# Design review: an antibody Fv against a Corynebacterium DUF4284 protein

The target, a putative DUF4284 family protein from Corynebacterium: MSAHTEPVSIWVGDFASEAELEGYLAIDYSEIHDDDDFLASAFTQDFEIEYYDEDCREAYRAEIGGLSWQELVEPLSYAEYFADQIPDTIDEKTCVIAVYNLAFDGHITHKNGVVFVGCYEYHR

The starting Fv: VH: QVQLVQSGGEVKKPGASVKVSCKASGYIFLGYTISWVRQAPGQGLEWMGWINPRFGYTNYEQKFQGRVTMTTDTSTGTAYMELRSLTSDDTAVYYCARTFRVGAFSLSRRYFDVWGQGTTVTVSS VL: DIQLTQSPDSLAVSLGERATINCKSSQSYLEDPLILKRMAWYQQKPGQPPKLLIYWGNKLQSGVPDRFSGSGSGTDFTLTISSLQAEDVAVYYCQQREVFSYTFGGGTKVDIK

Co-folded model of the target and the binder:
């Protein structure tokens, strides 16, 4: 087996509940009418992401406040490869969104309380 | 009704390959991932990998990497799993399962809410 | 990688009594906010494919009787059948996942005593 690096793009946010985070990320698959249909969520619209694989996404809202961004990222899959590179910022953010195998270019870094932290590398 | 219907059982000799089909109906095929899980006689469940039919991405469990190929035919809504270089240790029931989607919370859903009926593959000399 | 250890391997319970199945995750952090949400439970009756019972550690799948419940904290998770019925004779599997891969526990066979 060979090791290879893949990108992971990280955002933090300050949603008031898990339901609000869920609504931000939701894609309504009942809207697919053929193979070429574009589907959007508030998240992909805010950051102008054409598409990403939801099966390669992790997202959650922390149960407690006061965690740094680095602490918010630590429970994510493969975080041992990138967590120490995440800023140790402490602010009102309680949510993290990670999209694996997406190298977001950062053309939009802030929208609606959601902040693009960076694109990092991991390997499987 | 959401349904996964698998191809019939097969008997194979060591060294051969098997290709199992899984016909999906009752939902939007391109919107969901299909996993393959096997179960040797009297044993537990073993996840083999998944395929995302919209993007063509696959992810295989390490022990099957290099021996398994998962594909889809989006025109028929059918997923396929091919396992090569069979040995007697590959004798099992092979299931396809659809990934359950539960919105954004945690790690998105990714639980197997609909399973095919299973395909028995027997590898004997 | 995540490893799941189920106990006991088999369990015999009288009809109407409580059955308790344990699953221990190799994931080490007690305050991991995602660990419960990574857990699921499946029931497999003889000759049938598995059936999802519990997702997110404690949420009942549609159509599952309320005698089933899931709970857990840290690395220890429990499936409980509050009053065992004849149709509950099956093997039960816990499952946990990372972003790309899944791990099943070894299974717990539940029989009527």
């Amino acid at each position: 087996m060979s090791a290879h690096t893949e990108p992971v793009s990280i955002w933090v946010g300050d949603f008031a509940s898990e339901a609000e985070l869920e609504g931000y990320l939701a894609i309504d698959y009942s809207e697919i009418h053929d193979d070429d249909d574009f589907l959007a969520s508030a998240f992909t619209q805010d950051f102008e992401i054409e598409y990403y694989d939801e099966d390669c996404r992790e997202a959650y809202r922390a149960e407690i406040g006061g965690l740094s961004w680095q602490e918010l990222v630590e429970p994510l899959s493969y975080a041992e490869y990138f967590a120490d590179q995440i800023p140790d910022t402490i602010d009102e953010k309680t949510c993290v969104i990670a999209v694996y195998n997406l190298a977001f270019d950062g053309h939009i870094t802030h929208k609606n309380g959601v902040v693009f932290v960076g694109c990092y590398e991991y390997h499987r | 009704q959401v349904q996964l219907v698998q191809s019939g059982g097969e008997v194979k000799k060591p060294g051969a390959s098997v290709k199992v089909s899984c016909k999906a109906s009752g939902y939007i095929f391109l919107g969901y991932t299909i996993s393959w899980v096997r179960q040797a006689p009297g044993q537990g469940l073993e996840w083999m990998g998944w395929i995302n039919p919209r993007f063509g991405y696959t992810n295989y469990e390490q022990k099957f990497q290099g021996r398994v190929t998962m594909t889809t035919d989006t025109s028929t809504g059918t997923a396929y799993m091919e396992l090569r270089s069979l040995t007697s240790d590959d004798t099992a029931v092979y299931y396809c399962a659809r990934t359950f989607r539960v919105g954004a919370f945690s790690l998105s859903r990714r639980y197997f809410d609909v399973w095919g009926q299973g395909t028995t593959v027997t590898v004997s000399s | 990688d995540i490893q799941l250890t189920q106990s006991p391997d088999s369990l015999a319970v009288s009809l109407g009594e409580r059955a308790t199945i344990n699953c221990k995750s190799s994931q080490s952090y007690l305050e991991d906010p995602l660990i419960l949400k990574r857990m699921a439970w499946y029931q497999q009756k003889p000759g049938q494919p598995p059936k999802l019972l519990i997702y997110w550690g404690n949420k009942l799948q549609s159509g599952v009787p309320d005698r089933f419940s899931g709970s857990g904290s840290g690395t220890d998770f429990t499936l409980t059948i509050s009053s065992l019925q004849a149709e509950d004779v099956a093997v039960y599997y816990c499952q946990q996942r990372e972003v790309f891969s899944y791990t099943f526990g070894g299974g717990t066979k539940v029989d009527i005593k």

The site includes an acidic stretch from target Asp53 to Glu58, a helical face carrying Glu18, Leu21 and Glu22, loops around Tyr29 and Phe38, and a patch formed by Cys56, Tyr78, Tyr100 and Tyr122. Binder residues are labeled VH or VL, and numbering is sequential along each chain, with no antibody scheme applied. All structures and effects on binding are computed estimates, and none has been tested experimentally.

## Trial 1: VH Asn59Asp + VL Phe100Asp

Introducing these substitutions into the starting Fv decreases its predicted affinity. In the template, the best design so far, VH Asn59 hydrogen-bonds to target Arg124, while VL Phe100 rests against target Cys56, Tyr78, Tyr100, Tyr122 and Arg124. The variant cannot be placed reliably on the target. A carboxylate probably suits this aromatic patch poorly, though either substitution could be responsible. Neither is kept.

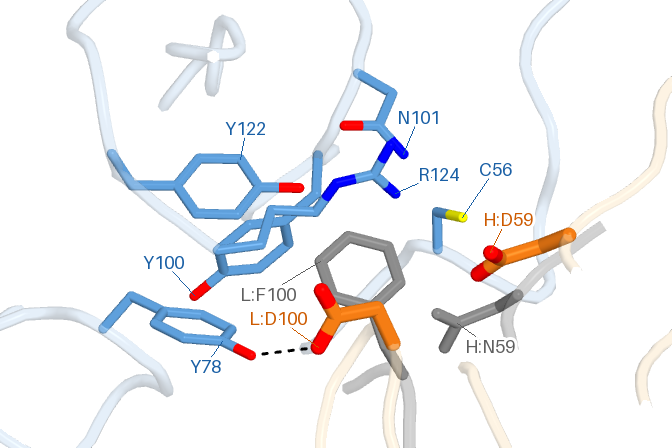
VL Phe100Asp + VH Asn59Asp near target Tyr78, Tyr122 and Arg124, with old side chains gray, new ones orange and target residues blue. Only one of the repeated predictions is pictured each time, with dashes for its possible hydrogen bonds; the description keeps to bonds found in a majority of the models.

## Trial 2: VH Leu30Phe + VL Leu34Lys

If this pair is applied, binding is expected to go down. VH Leu30 only grazes target Asp35, whereas VL Leu34 lies against target Tyr60 and Pro75. No dependable model of the variant complex emerges, but putting a charge into that nonpolar contact is a plausible cost. The template stands.

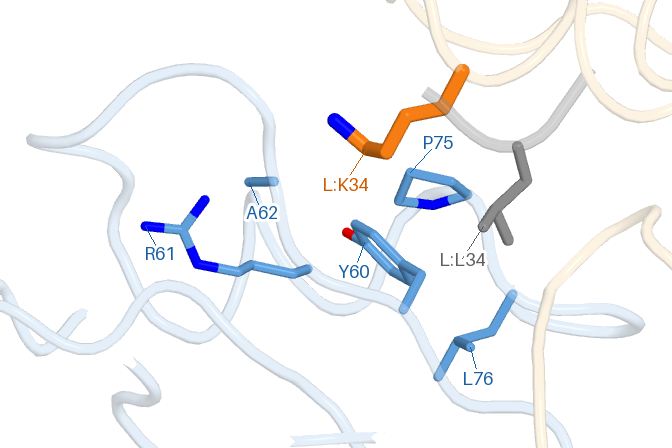
VL Leu34Lys beside target Tyr60 and Pro75.

## Trial 3: VH Val102Gln + VH Ser108Asn

Against the template, this variant has a large predicted advantage. VH Val102, in CDR-H3, has no consistent partner; glutamine reaches target Ala26 and Tyr29 and hydrogen-bonds to the Ile27 backbone. VH 108 makes no lasting contact as either residue.

Elsewhere, VH Arg54 gains a salt bridge to target Glu54 and VL Arg97 a hydrogen bond to the target Asp55 backbone, while some CDR-H3 packing against target Glu18 and Leu25 is lost. Glutamine's longer reach and amide offer the likeliest explanation, although this trial does not separate the substitutions. Both enter the template.

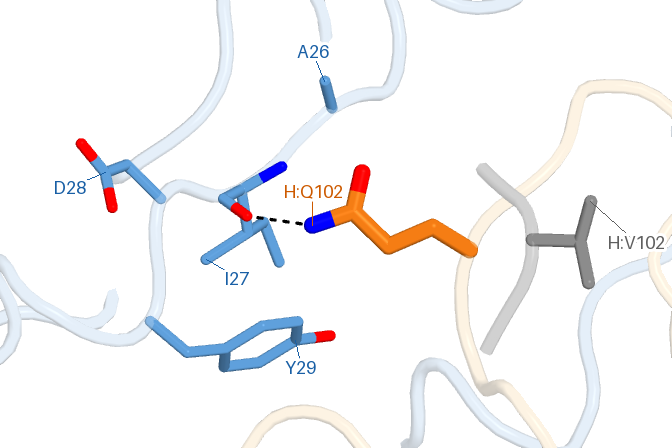
VH Val102Gln beside target Ala26, Ile27 and Tyr29.

## Trial 4: VH Arg54Tyr + VH Phe55Ile

Modeled affinity for this CDR-H2 pair shows an improvement over the template. VH Arg54 touches target Ile32, bonds to the Asp37 backbone and pairs with Glu54. Tyrosine instead settles against target Tyr29, Phe38 and Leu39 and hydrogen-bonds to the Leu39 backbone. At VH 55, isoleucine exchanges contact with target Tyr51 for Phe38 and Asp53. A better fit to these largely hydrophobic loop residues may outweigh the lost salt bridge. Both substitutions are carried forward.

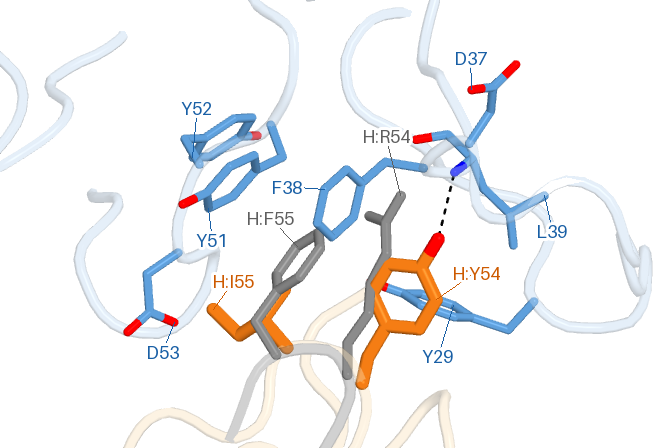
VH Arg54Tyr + VH Phe55Ile among target Tyr29, Phe38, Leu39, Tyr51 and Asp53.

## Trial 5: VL Arg38Lys + VL Glu98Asp

The predicted outcome is no real change in binding. VL Lys38 preserves arginine's hydrogen bond to the target Pro75 backbone, and VL Asp98, like glutamate, only brushes target Ser77 and Tyr78, now also Glu58. Both charges are conserved, which may explain the tolerance despite losses elsewhere, including the VL Arg97 bond to target Asp55. The template is retained.

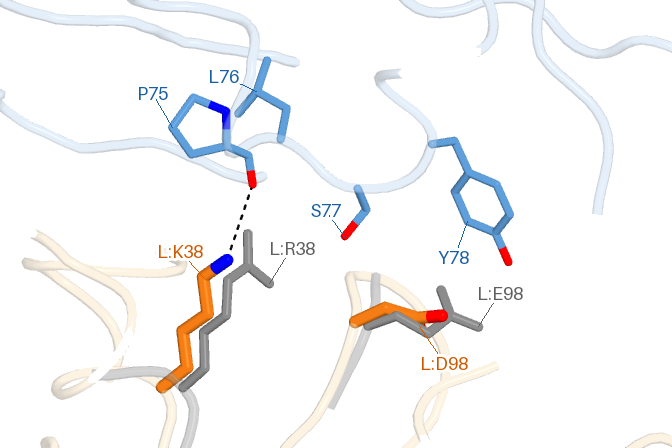
VL Arg38Lys + VL Glu98Asp near target Pro75, Ser77 and Tyr78.

## Trial 6: VH Gln102Ile + VH Gly103Pro

Introducing this pair sharply decreases predicted affinity. VH Gln102 lies against target Ala26 and Tyr29, but isoleucine finds no stable partner. VH Pro103 presses against target Glu22, which glycine only skims, and VH Ala104 joins it. That packing apparently cannot offset losing glutamine, restricting the loop backbone with proline, or both. The pair is dropped.

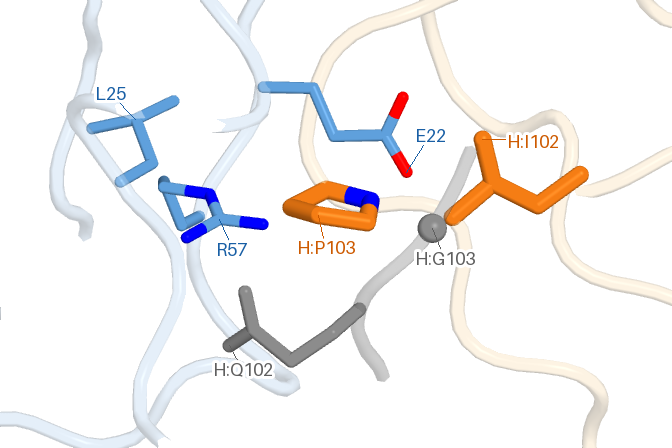
VH Gln102Ile + VH Gly103Pro near target Glu22, Leu25 and Arg57, with the old binder laid onto the new pose.

## Trial 7: VH Arg101Val + VH Gly103Ser

If these substitutions are made, binding is predicted to fall steeply. VH Arg101 hydrogen-bonds to target Tyr29, lies along Glu54 and Asp55, forms a salt bridge with Glu54, and bonds through its own backbone to target Arg57. VH Gly103 has little contact. The variant's binding mode is unresolved, but valine lacks the reach and charge for this acidic stretch, and replacing glycine may also strain the loop. Neither is adopted.

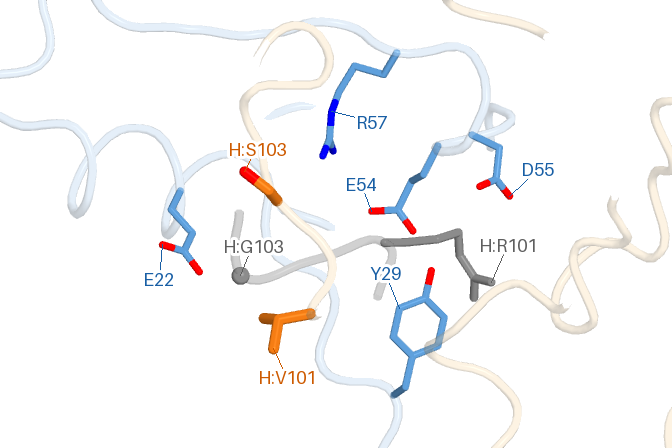
VH Arg101Val + VH Gly103Ser near target Glu22, Tyr29, Glu54 and Asp55, with the variant laid onto the template's pose.

## Trial 8: VH Arg101Lys + VH Phe105Tyr

Between this variant and the template, the computed advantage goes heavily to the template. VH Lys101 keeps the positive charge yet only leans on target Tyr29, without arginine's salt bridge or hydrogen bonds. VH 105 leaves target Tyr60 to touch and hydrogen-bond to Glu18. Arginine's broad guanidinium group may therefore matter beyond its charge, although tyrosine could share the blame. Both are discarded.

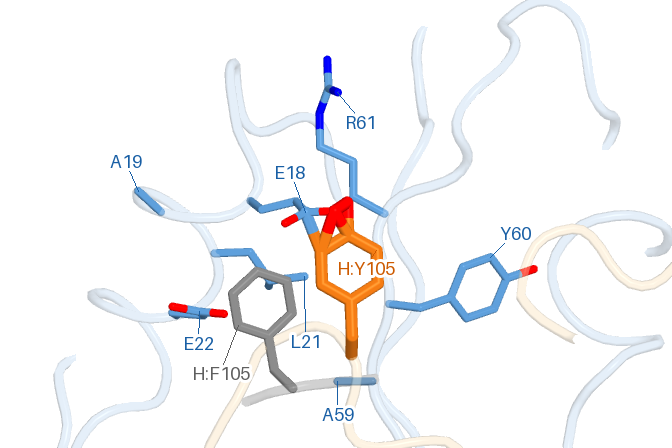
VH Phe105Tyr near target Glu18, Glu22 and Tyr60.

## Trial 9: VH Gly31Arg + VL Val99Thr

Modeled affinity shows a large decline from the template. VH Gly31 sits at the edge of target Tyr29. VL Val99 nestles among target Cys56, Glu58, Ser77, Tyr78 and Tyr100, with its backbone bonded to Ser77. With no trustworthy structure for the variant, the cause is uncertain: threonine may bury an unsatisfied hydroxyl, or arginine may crowd the target loop. The template is unchanged.

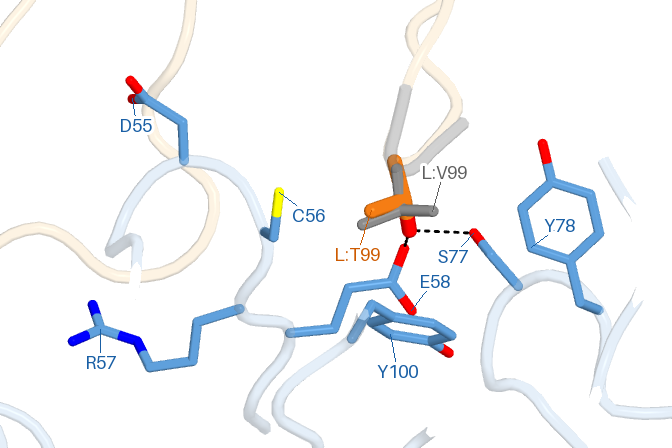
VL Val99Thr among target Cys56, Glu58, Ser77, Tyr78 and Tyr100.

## Trial 10: VH Asn108Pro + VL Phe100Glu

The expected outcome is a large loss of binding. VH Asn108 has no persistent target contact, while VL Phe100 covers the target's tyrosine patch. The variant has no well-defined placement. As in trial 1, an acid at VL 100 probably sacrifices nonpolar packing, and proline may additionally distort CDR-H3. Neither goes forward.

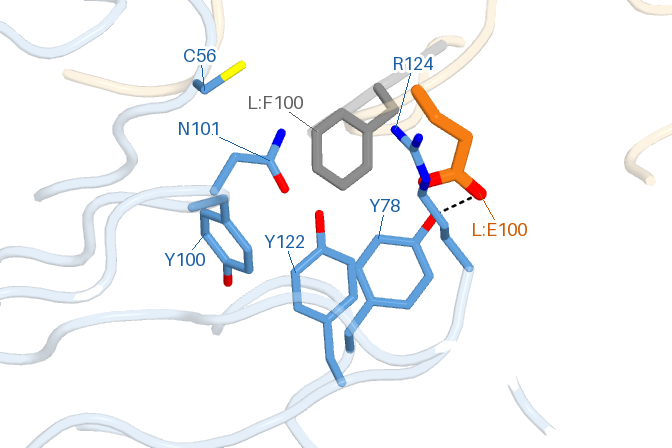
VL Phe100Glu beside target Cys56, Tyr78, Tyr100 and Tyr122.

## Trial 11: VH Tyr54Arg + VH Phe105Val

Introducing this pair lowers predicted affinity. Back at VH 54, arginine touches target Tyr29 and Ile32, bonds to the Tyr52 backbone and pairs with Glu54, but gives up tyrosine's hold on Phe38 and Leu39. VH 105 moves from target Tyr60 to Glu18, Leu21 and Glu22. Nearby, VH Asn52 gains a hydrogen bond to target Glu54, and VH Tyr57 loses its bond to target Tyr51. Together with trial 4, this suggests that tyrosine suits the loop better, though valine's effect is not separated. The template stays.

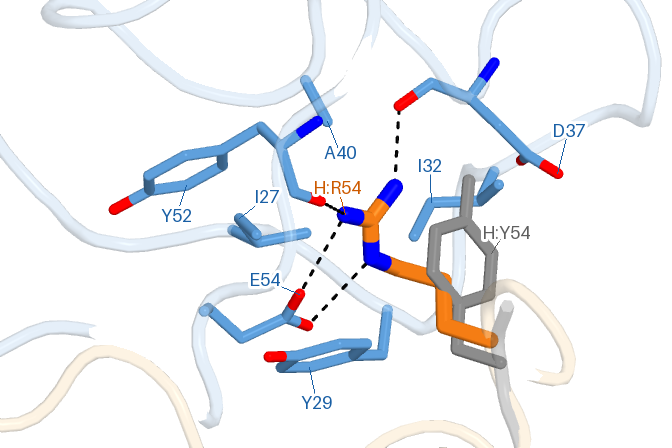
VH Tyr54Arg near target Tyr29, Ile32, Tyr52 and Glu54.

## Trial 12: VH Asn108Ser + VL Glu98Asp

With these substitutions applied, binding is expected to stay flat. VH 108 still has no regular partner, and VL Asp98 turns a glancing contact with target Tyr78 into a hydrogen bond. Elsewhere, some packing is gained, while the VH Arg101 salt bridge and VL Arg97 hydrogen bond drop out, so neither interaction alone seems decisive. The tolerated return to serine points to VH Gln102 as the main contributor in trial 3. The pair is not adopted.

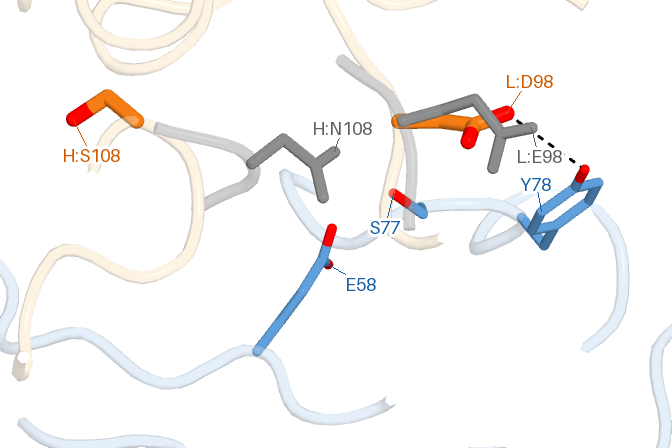
VL Glu98Asp + VH Asn108Ser, with target Glu58, Ser77 and Tyr78.

## Trial 13: VH Leu30Met + VH Tyr54Trp

Compared with this variant, the template has a wide predicted advantage. VH Met30 reaches target Ile32, where leucine only grazes Tyr29. VH Trp54 keeps contact with target Tyr29 and Leu39 but loses Phe38 and the Leu39 backbone bond, and VH Tyr57 loses its packing against target Tyr51. The bulkier indole, lacking tyrosine's hydroxyl, may fit the loop poorly, although a cost from methionine cannot be excluded. Both are set aside.

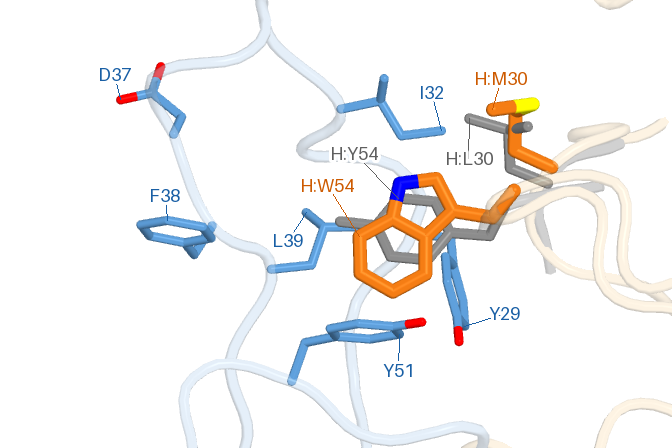
VH Tyr54Trp + VH Leu30Met near target Tyr29, Ile32, Phe38 and Leu39.

## Trial 14: VL Pro33Glu + VL Phe100Leu

Computed affinity shows no real departure from the template. VL Pro33 has no settled contact, whereas glutamate touches target Glu63, bringing like charges together. VL Leu100 retains target Cys56, Tyr78, Tyr122 and Arg124 but loses Tyr100 and Asn101. VH Arg110 also gains a salt bridge to target Asp55. The patch seems to accept a nonaromatic hydrophobic residue, though opposing effects could be canceling. The template remains in place.

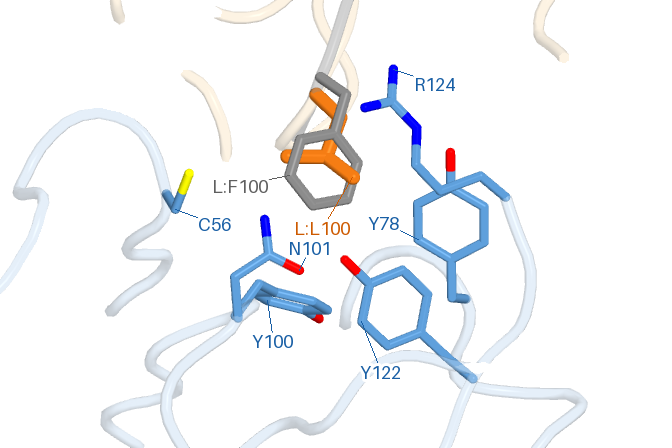
VL Phe100Leu beside target Cys56, Tyr78, Tyr122 and Arg124.

## Trial 15: VH Thr33Ser + VH Phe105Ala

The predicted outcome is a gain in binding. VH Ser33 keeps threonine's hydrogen bond to target Asp55 while shedding its packing there. VH 105 leaves target Tyr60 and, as alanine, fits against Leu21 and Glu22. A small side chain may let CDR-H3 sit comfortably on the helix. However, valine also reaches this helix in trial 11, so contact alone does not explain the gain, and serine may contribute. Both substitutions are kept.

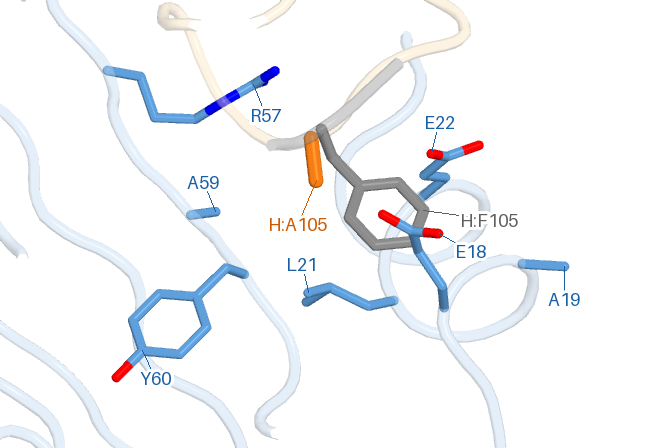
VH Phe105Ala near target Leu21, Glu22 and Tyr60.

## The resulting design and what the target favors

The best design carries VH Thr33Ser + Arg54Tyr + Phe55Ile + Val102Gln + Phe105Ala + Ser108Asn, with VL unchanged. It is predicted to bind far better than the starting Fv, and its interface is modeled with confidence.

Its sequence: VH: QVQLVQSGGEVKKPGASVKVSCKASGYIFLGYSISWVRQAPGQGLEWMGWINPYIGYTNYEQKFQGRVTMTTDTSTGTAYMELRSLTSDDTAVYYCARTFRQGAASLNRRYFDVWGQGTTVTVSS VL: DIQLTQSPDSLAVSLGERATINCKSSQSYLEDPLILKRMAWYQQKPGQPPKLLIYWGNKLQSGVPDRFSGSGSGTDFTLTISSLQAEDVAVYYCQQREVFSYTFGGGTKVDIK

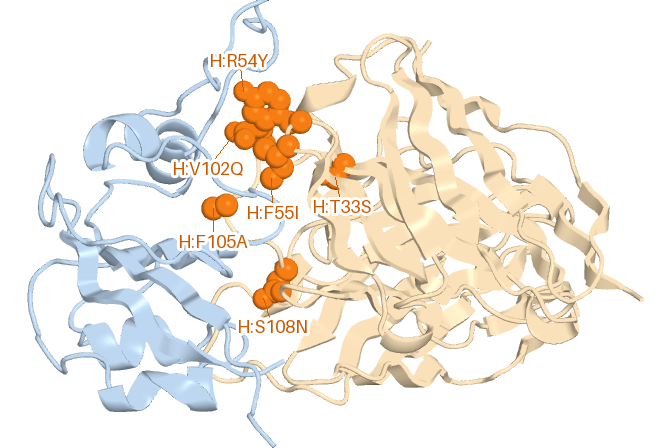
The whole final complex, with the target pale blue, the binder pale orange and side chains that differ from the start as orange spheres.

Because substitutions come in pairs, preferences at single positions are inferences. Along the target's acidic stretch, the predictions favor arginine at VH 101, accompanied by a small hydroxyl residue at VH 33. At the target loops around Tyr29 and Phe38, they favor side chains that both pack and hydrogen-bond to backbone: glutamine at VH 102 and tyrosine at VH 54, with isoleucine beside it at VH 55. The tyrosine patch calls for nonpolar residues, with valine at VL 99 and phenylalanine or leucine at VL 100. Alanine at VH 105 suits the target helix, and leucine at VL 34 suits target Tyr60.

Conservative substitutions appear tolerated at VH 108, VL 38 and VL 98. The predictions argue against acids at VL 100, threonine at VL 99, lysine at VL 34, arginine or tryptophan at VH 54, and replacing VH Arg101, Gln102 or Gly103.